# Reading a nanobody interface on VapC24

An arginine on a loop of ribonuclease VapC24, from Mycobacterium tuberculosis, offers a binder a positive charge, a long side chain to lie against and a backbone for hydrogen bonds. Nearby, helices present a largely hydrophobic surface. Here we compare a series of nanobody variants at this site. All structures and binding effects, however plausible, are computed predictions rather than measurements.

Target sequence: MLSIDTNILLYAQNRDCPEHDAAAAFLVECAGRADVAVCELVLMELYQLLRNPTVVTRPLEGPEAAEVCQTFRRNRRWALLENAPVMNEVWVLAATPRIARRRLFDARLALTLRHHGVDEFATRNINGFTDFGFSRVWDPITSDG

Starting nanobody: QVQLVESGGGMVQPGGSLRLSCAASGFNIASSGMSWVRRAPGKGPEWVSVINFIFGDASYADSVEGRFTISRDNAKNTLYLQMNSLKPEDTALYYCARHYGFLVFGGKDYWGQGTQVTVSS

Folding the sequences together gives this model.
């Protein structure tokens, strides 16, 4: 089962960035698969980024950002993944000396995805996700195929 | 240089059929949300149909559902609108438009010139 990180979805919405065409083409390719899932944690982050003027040149209003997220929630082809009971593991990791602050949020997402049986993960942040037992972590924007 | 060119309009009697085409250049229609919008005489723009680029799902305005079909040919980079059972109230200038991302309402960044459809006896 394949899942997709927030940064890919963001580029697919943002036509003003050079990554847009590659991100959009990747999502179209994923629509041909039967085994794609999107996590609610990813959609919550997407909503926040779409509204943030320091992230996007055309920040969306709340109803518009919600509409974008609902596109991924309302389709019948992709599975929608909720949270998972992984927080004990996240807090064990949190005690690691000199852990980067964002590592905790990446760990929660990764552990949630693994709990639901996701084994392939498309992301711009390959290094943030390589240690969680995915069979494949890759950046589809820099990969042509 | 994004360009959208509509064709296939004309005069037709009530109950007739037309197929509109929108030839796209400067971008890949397969990776873009696309819409048909019409402007009837004395009225503002009215959304007719949309195709979602990720899933290829189509949605229609209530006034045309069951009569109109949006489709695309990715190899020809062309959007279509098959219009059946045409009525006088379908008389309008028909435009194709490209969406900015996934938005259906608002967020269109390029429009064609339009093609006229006239339904009269």
């Amino acid at each position: 089962m394949l899942s997709i990180d927030t940064n890919i979805l963001l580029y697919a919405q943002n036509r003003d960035c050079p990554e847009h065409d590659a991100a959009a083409a990747f999502l179209v390719e994923c629509a041909g698969r039967a085994d794609v899932a999107v996590c609610e944690l990813v959609l919550m982050e997407l909503y926040q980024l779409l509204r943030n003027p320091t992230v996007v040149t055309r920040p969306l209003e709340g109803p518009e950002a919600a509409e974008v997220c609902q596109t991924f929630r309302r389709n019948r082809r992709w599975a929608l993944l909720e949270n998972a009971p992984v927080m004990n593991e996240v807090w064990v990791l949190a005690a690691t000396p000199r852990i980067a602050r964002r590592r905790l949020f990446d760990a929660r997402l990764a552990l949630t995805l693994r709990h639901h049986g996701v084994d392939e993960f498309a992301t711009r942040n390959i290094n943030g996700f390589t240690d969680f037992g995915f069979s494949r972590v890759w950046d589809p924007i820099t990969s042509d195929g | 240089q994004v360009q959208l060119v509509e064709s296939g309009g004309g005069m037709v009697q009530p109950g007739g059929s037309l197929r509109l085409s929108c030839a796209a250049s400067g971008f890949n229609i397969a990776s873009s949300g696309m819409s048909w919008v019409r402007r009837a005489p004395g009225k503002g723009p009215e959304w007719v149909s949309v195709i979602n680029f990720i899933f290829g799902d189509a949605s229609y305005a209530d006034s045309v559902e069951g009569r109109f079909t949006i489709s695309r040919d990715n190899a020809k980079n062309t959007l279509y609108l098959q219009m059946n059972s045409l009525k006088p109230e379908d008389t309008a200038l028909y435009y194709c438009a490209r969406h900015y991302g996934f938005l259906v309402f608002g967020g269109k960044d390029y429009w064609g010139q339009g093609t006229q459809v006239t339904v009269s006896s």

Numbering runs sequentially along each chain, with no antibody scheme. Each design is made from the best one so far, called the reference, which is initially the starting nanobody. Its binding loops are CDR1, CDR2 and CDR3.

## CDR2 and the hydrophobic surface

Binder F55 lies against target A31, N75, R77 and W78, while binder D57 grazes R77. Does binding go up, go down or stay flat with F55→S and D57→E? The prediction is flat. S55 keeps the backbone hydrogen bond to target R77 but loses the ring's packing, and E57 forms a salt bridge with target R76. The gain may offset the loss. Neither substitution is kept.

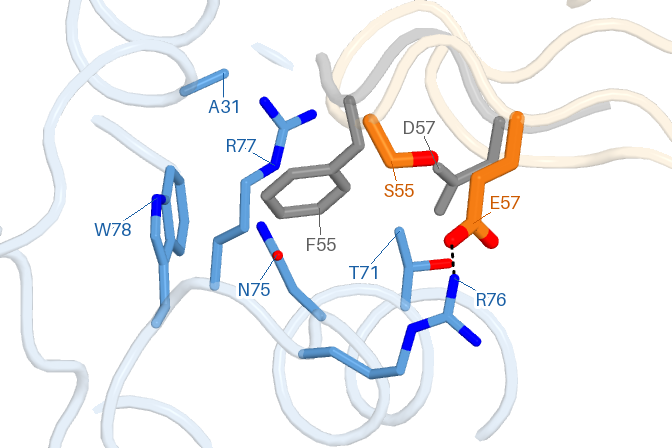
F55→S and D57→E near target R76, R77 and W78, with old side chains gray, new ones orange and target residues blue. In every panel, a dashed line is a polar contact in that particular model; the text goes by what most predictions agree on, which may be fewer bonds.

Binder F53 rests on target A24 and V28. Does F53→Y improve, impair or maintain binding? It likely maintains predicted binding. Tyrosine keeps both contacts and adds a hydrogen bond to the backbone of target A12, while binder F55 loses its hold on target R77. A new hydrogen bond must repay the cost of shedding water, which may be why the reference stands.

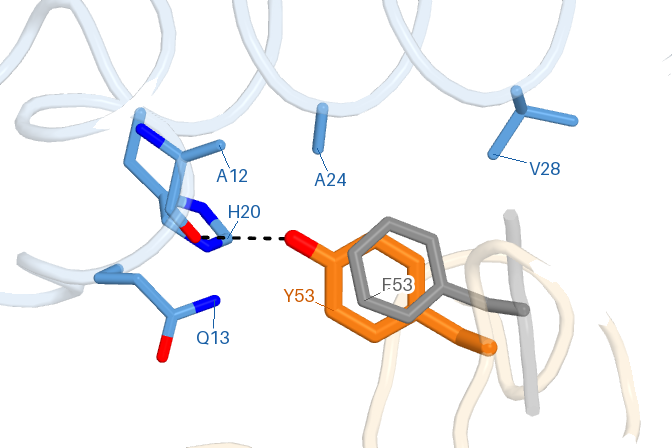
F53→Y among target A12, A24 and V28.

Binder I54 nestles against target L27, F72 and W78. How does I54→L compare? It probably matches the reference in modelled binding and is not adopted. Leucine touches the same residues and reaches target A31, which binder F55 gives up. This greasy patch appears to accept either aliphatic shape.

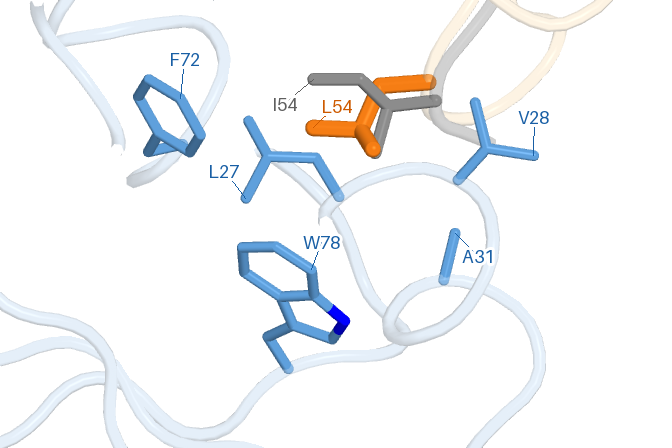
I54→L beside target L27, A31, F72 and W78.

In CDR3, binder L103 contacts target L60 and E64. Which way does binding move when L103→Y accompanies I54→L? It is predicted to stay flat, so the reference remains. L54 meets target L27, A31 and F72, while Y103 lies along target E64 and E67. Position 103 seems to have room for a ring, with no evident benefit.

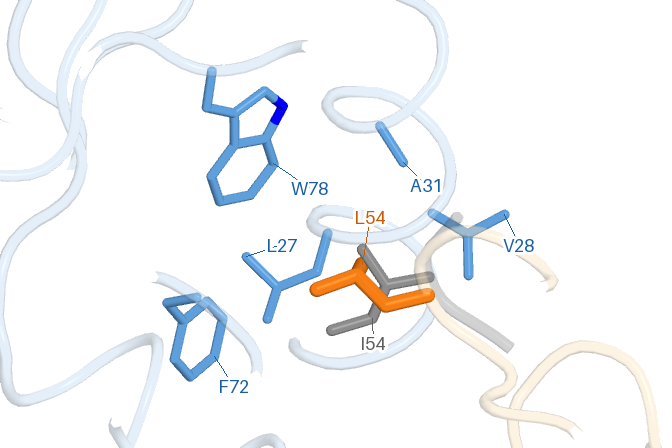
I54→L in the paired design, with target L27, A31 and F72.

## CDR3 and the arginine loop

Binder Y100 hydrogen-bonds to target N14, D16 and the backbone of R15, the loop arginine, and lies against all of these and R58. What does Y100→E do to binding? It likely impairs it, by prediction. The complex cannot be modelled reliably, so its contacts are unknown. Losing the ring and bringing a negative charge near target D16 are both plausible causes.

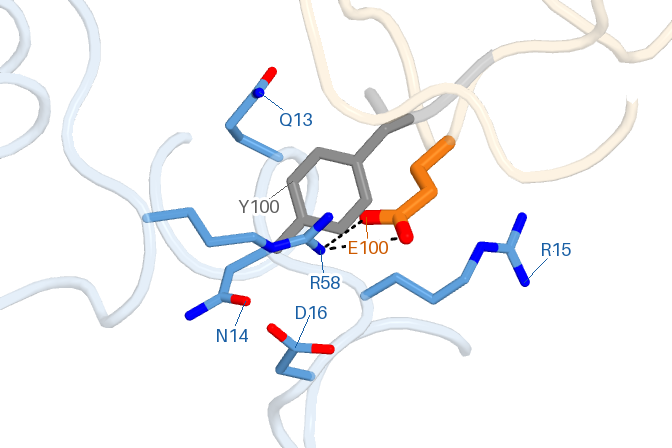
Y100→E beside target N14, R15, D16 and R58.

Binder F102 sits among target A12, Q13, V68 and F72, with a backbone hydrogen bond to Q13, while binder F105 only brushes target E67. How does a design with F102→Y and F105→H fare? It is expected to underperform the reference, and no dependable binding arrangement emerges. A hydroxyl may be unwelcome in the mostly nonpolar pocket around position 102, but the two substitutions cannot be separated.

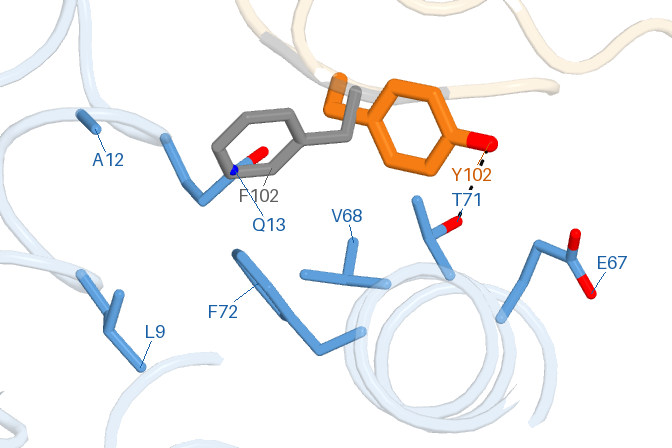
F102→Y among target A12, Q13, V68 and F72.

Binder D109 forms a salt bridge with target R15. Is binding up, down or flat after D109→E? Predicted binding is down, and the nanobody's placement becomes uncertain. Glutamate keeps the charge and adds just one methylene group, which suggests that reach and geometry matter here as well as charge.

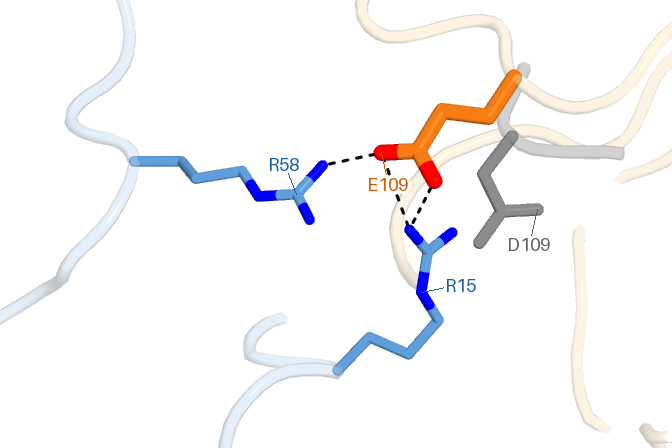
D109→E with target R15 and R58.

Binder Y100 holds the arginine loop, F102 fills the neighboring pocket, and L103 meets target L60 and E64. Do Y100→D, F102→V and L103→N improve, impair or maintain binding? They are predicted to impair it, leaving no trustworthy contacts to inspect. Removing two rings and making a leucine polar probably sacrifices packing, though the share of each substitution is unknown.

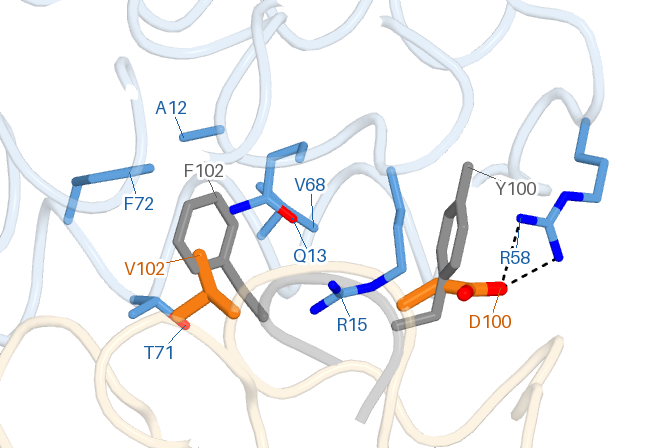
Y100→D and F102→V near target Q13, R15, R58 and F72.

## CDR1 and the span of the site

Binder S31 touches target A24 on a helix. How does S31→G measure up? It probably matches the reference in computed binding and is not carried forward. Glycine only skims target R15, H20, A24 and V28, so the serine side chain seems to contribute little.

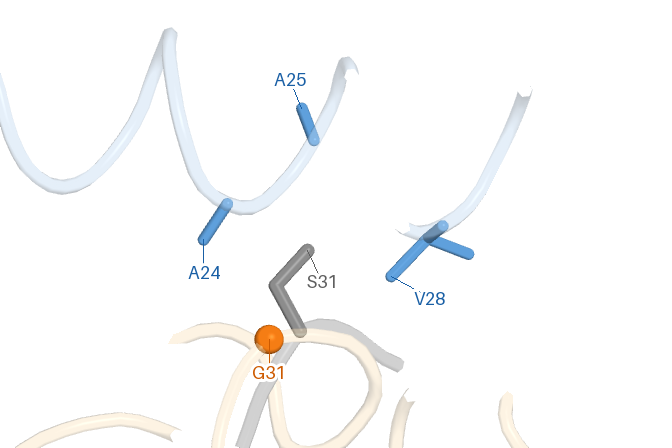
S31→G facing target A24, A25 and V28.

Return to binder Y100, which spans the arginine loop and target R58. Where does Y100→R send binding? Probably down, although this prediction carries some doubt. R100 hydrogen-bonds to target N14 and the R15 backbone and gains a salt bridge with D16, but it also lies against the positive R58. With both charges close by on the target, a neutral ring may suit this spot better than either an acid or a base.

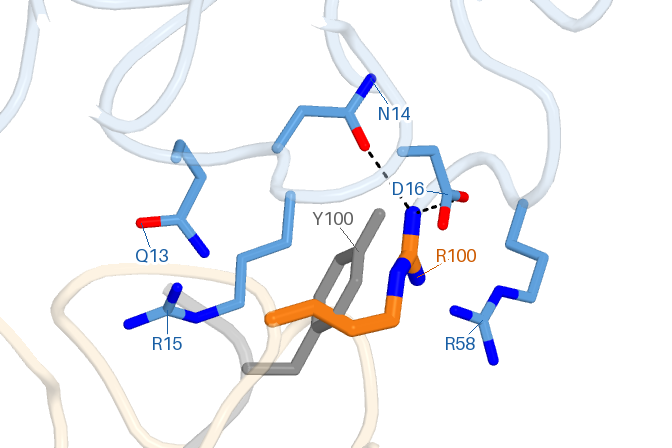
Y100→R with target N14, R15, D16 and R58.

Binder V104 makes a backbone hydrogen bond to target E67. Does V104→P help, hurt or preserve binding? It likely preserves modelled binding, and the reference stays. Proline has no backbone hydrogen to donate and makes no lasting target contact, while binder I54 and F102 gain backbone hydrogen bonds to target R77 and A12, respectively. The bond to E67 appears replaceable.

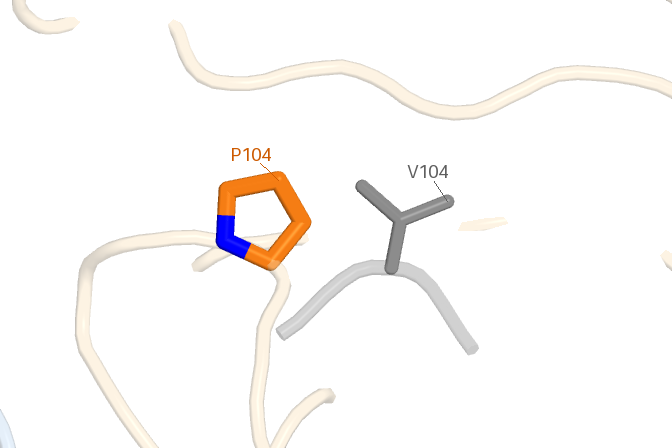
V104→P, with the old binder laid onto the new pose and no target residue near enough to draw.

Binder I54 touches target L27, F72 and W78, binder Y100 the arginine loop, and binder L103 target L60 and E64. How does the combination I54→F, Y100→E and L103→I compare? It is predicted to underperform the reference by a wide margin, with no reliable model of the complex. Y100→E is already unfavorable alone, and the altered hydrophobic shapes may add to the cost.

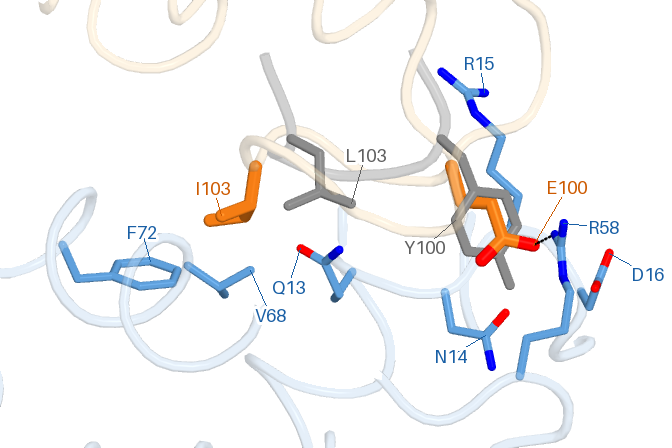
Y100→E and L103→I near target R15, D16, R58 and V68.

Binder S31 contacts target A24, binder S32 grazes target R15, and binder F102 occupies the pocket by target V68 and F72. Is binding up, down or flat with S31→H, S32→Y and F102→L? Predicted binding is up, and this design becomes the reference.

H31 hydrogen-bonds to target D21, makes a backbone hydrogen bond to H20, and covers D21, A24 and A25. Y32 leans on target R15 and H20. L102 contacts target A12 and L27 and bonds backbone to backbone with A12. The larger CDR1 side chains plausibly cover surface that the serines cannot reach, but the credit belongs to the three substitutions together.

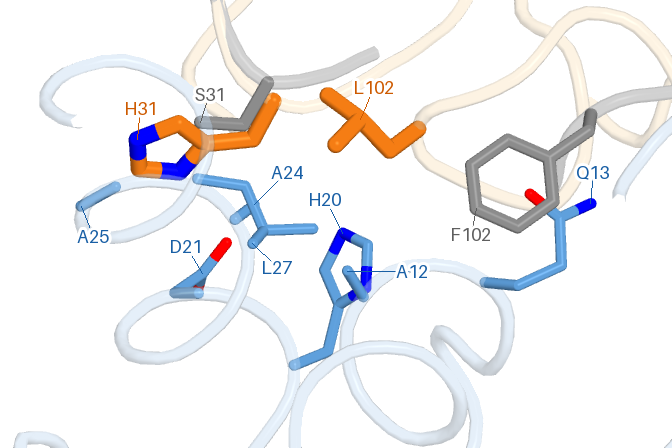
F102→L and S31→H near target A12, H20, D21 and L27, with the old binder laid onto the new pose.

## CDR3 shape and the neighboring helices

Binder G107 has no persistent contact with the target. Does G107→P improve, impair or maintain binding? It likely improves predicted binding greatly, and it joins the reference. Proline makes no lasting contact either. Nearby, binder L102 gains packing against target Q13 and F72, and binder L103 against target E64, while some backbone hydrogen bonds disappear. These exchanges do not explain so large an effect. Because glycine is flexible and proline is constrained, the substitution may hold CDR3 in a shape suited to binding.

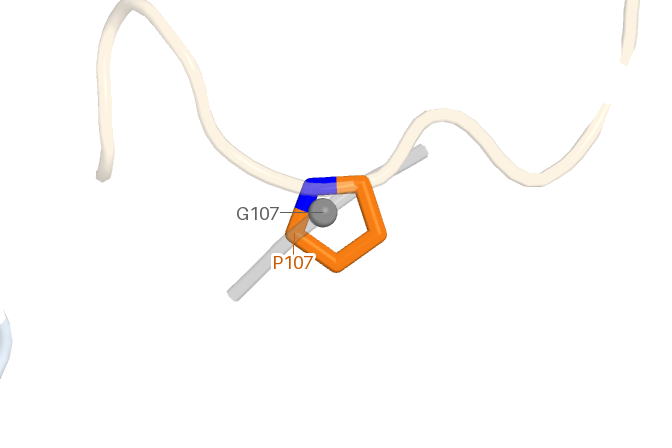
G107→P, with no target residue close enough to be shown.

Binder I54 now touches target L27 and F72, and binder L103 lies along target E64, E67 and V68. How do I54→L and L103→V fare together? In modelled binding, they fall far short of the reference. L54 adds target A31. V103 touches target V68 and T71 and makes a backbone hydrogen bond to Q13, but leaves E64 and E67. Since I54→L is neutral in the starting nanobody, suspicion falls on the shorter valine, although it is not tested alone.

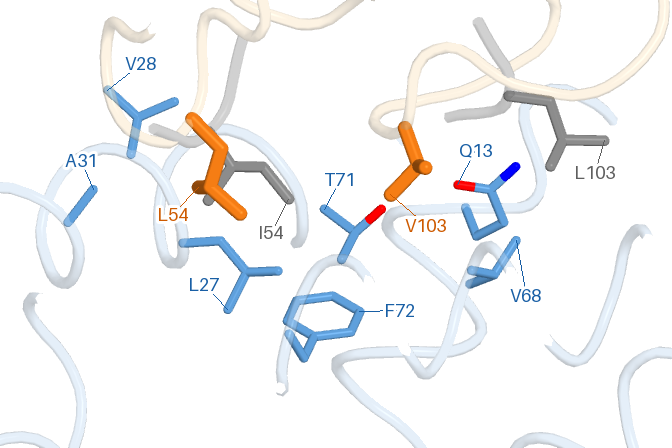
I54→L and L103→V with target L27, A31, V68 and T71.

In this reference, binder H99, V104 and F105 all lack stable target contacts. Which way do H99→P, V104→P and F105→R move binding? The computed result is flat, and none is kept. P104 just brushes target E67, while P99 and R105 remain unengaged. These positions seem tolerant, and extra prolines bring no automatic gain.

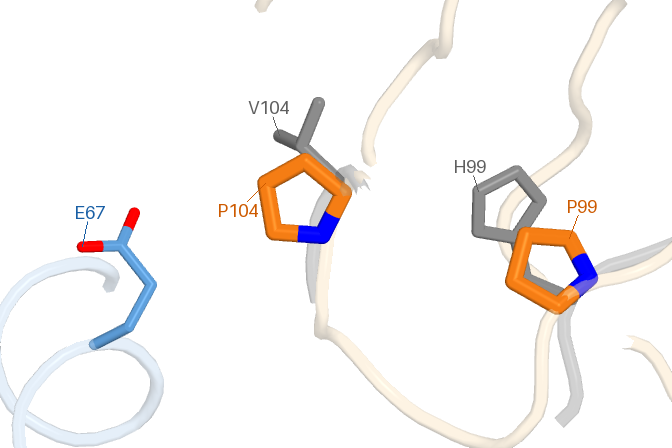
V104→P and H99→P, with target E67.

Starting again from the unengaged binder V104 and F105, what do V104→K and F105→K do to binding? They are predicted to improve it slightly, and both enter the reference. K104 makes a backbone hydrogen bond to target E67, K105 has no regular partner, and binder L102 gains contact with target V68. General attraction to the acidic target E64 and E67 may help, but neither lysine shows a salt bridge.

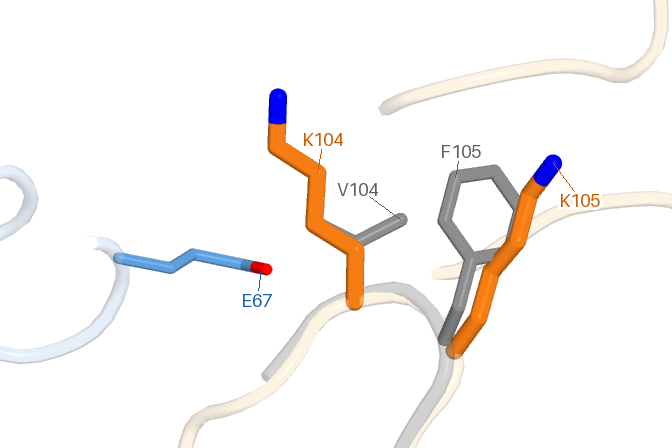
V104→K and F105→K beside target E67.

Binder F53 rests on target A24, binder G101 skims target Q13, and binder D109 pairs with target R15. How does a design with F53→W, G101→K and D109→Y compare? It is expected to underperform the reference severely, and its position on the target is unresolved. Tyrosine cannot keep the salt bridge, and the added bulk at 53 and 101 may crowd the interface. Any of these could contribute.

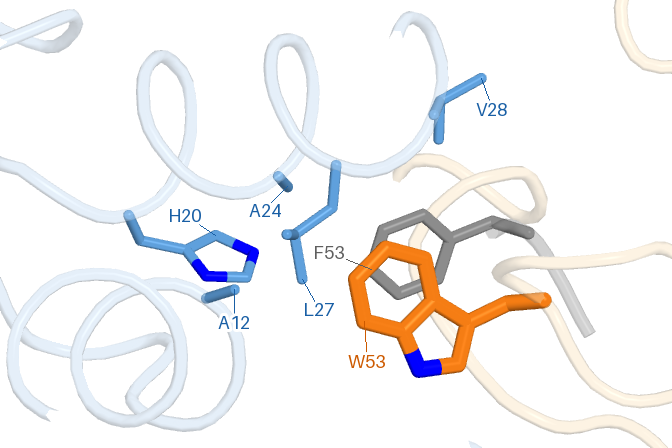
F53→W among target A12, H20, A24 and V28.

## The whole interface

The best design carries S31→H, S32→Y, F102→L, V104→K, F105→K and G107→P. It is predicted to bind far better than the starting nanobody, and its interface is modelled with confidence.

Final nanobody: QVQLVESGGGMVQPGGSLRLSCAASGFNIAHYGMSWVRRAPGKGPEWVSVINFIFGDASYADSVEGRFTISRDNAKNTLYLQMNSLKPEDTALYYCARHYGLLKKGPKDYWGQGTQVTVSS

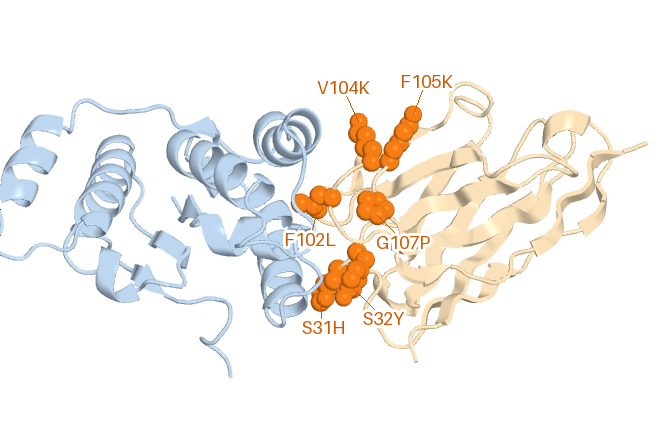
The final complex, with the target pale blue, the binder pale orange and side chains that differ from the start as orange spheres.

At the target's arginine loop, the predictions favor a tyrosine at binder position 100 and an aspartate at 109 to pair with target R15. Across the helices they favor hydrophobic contacts from binder F53, I54, F55, L102 and L103, with some latitude in CDR2. Binder H31 and Y32, favored as a set with L102, extend the interface over target H20 to A25. Away from direct contact, proline at binder position 107 brings a large predicted gain, and lysines at 104 and 105 together bring a slight one.

The same predictions argue against a charge at binder position 100 and against even lengthening D109. With less certainty, because those substitutions come in groups, they also discourage tyrosine or valine at 102, valine, isoleucine or asparagine at 103, and added bulk at 53 and 101 together.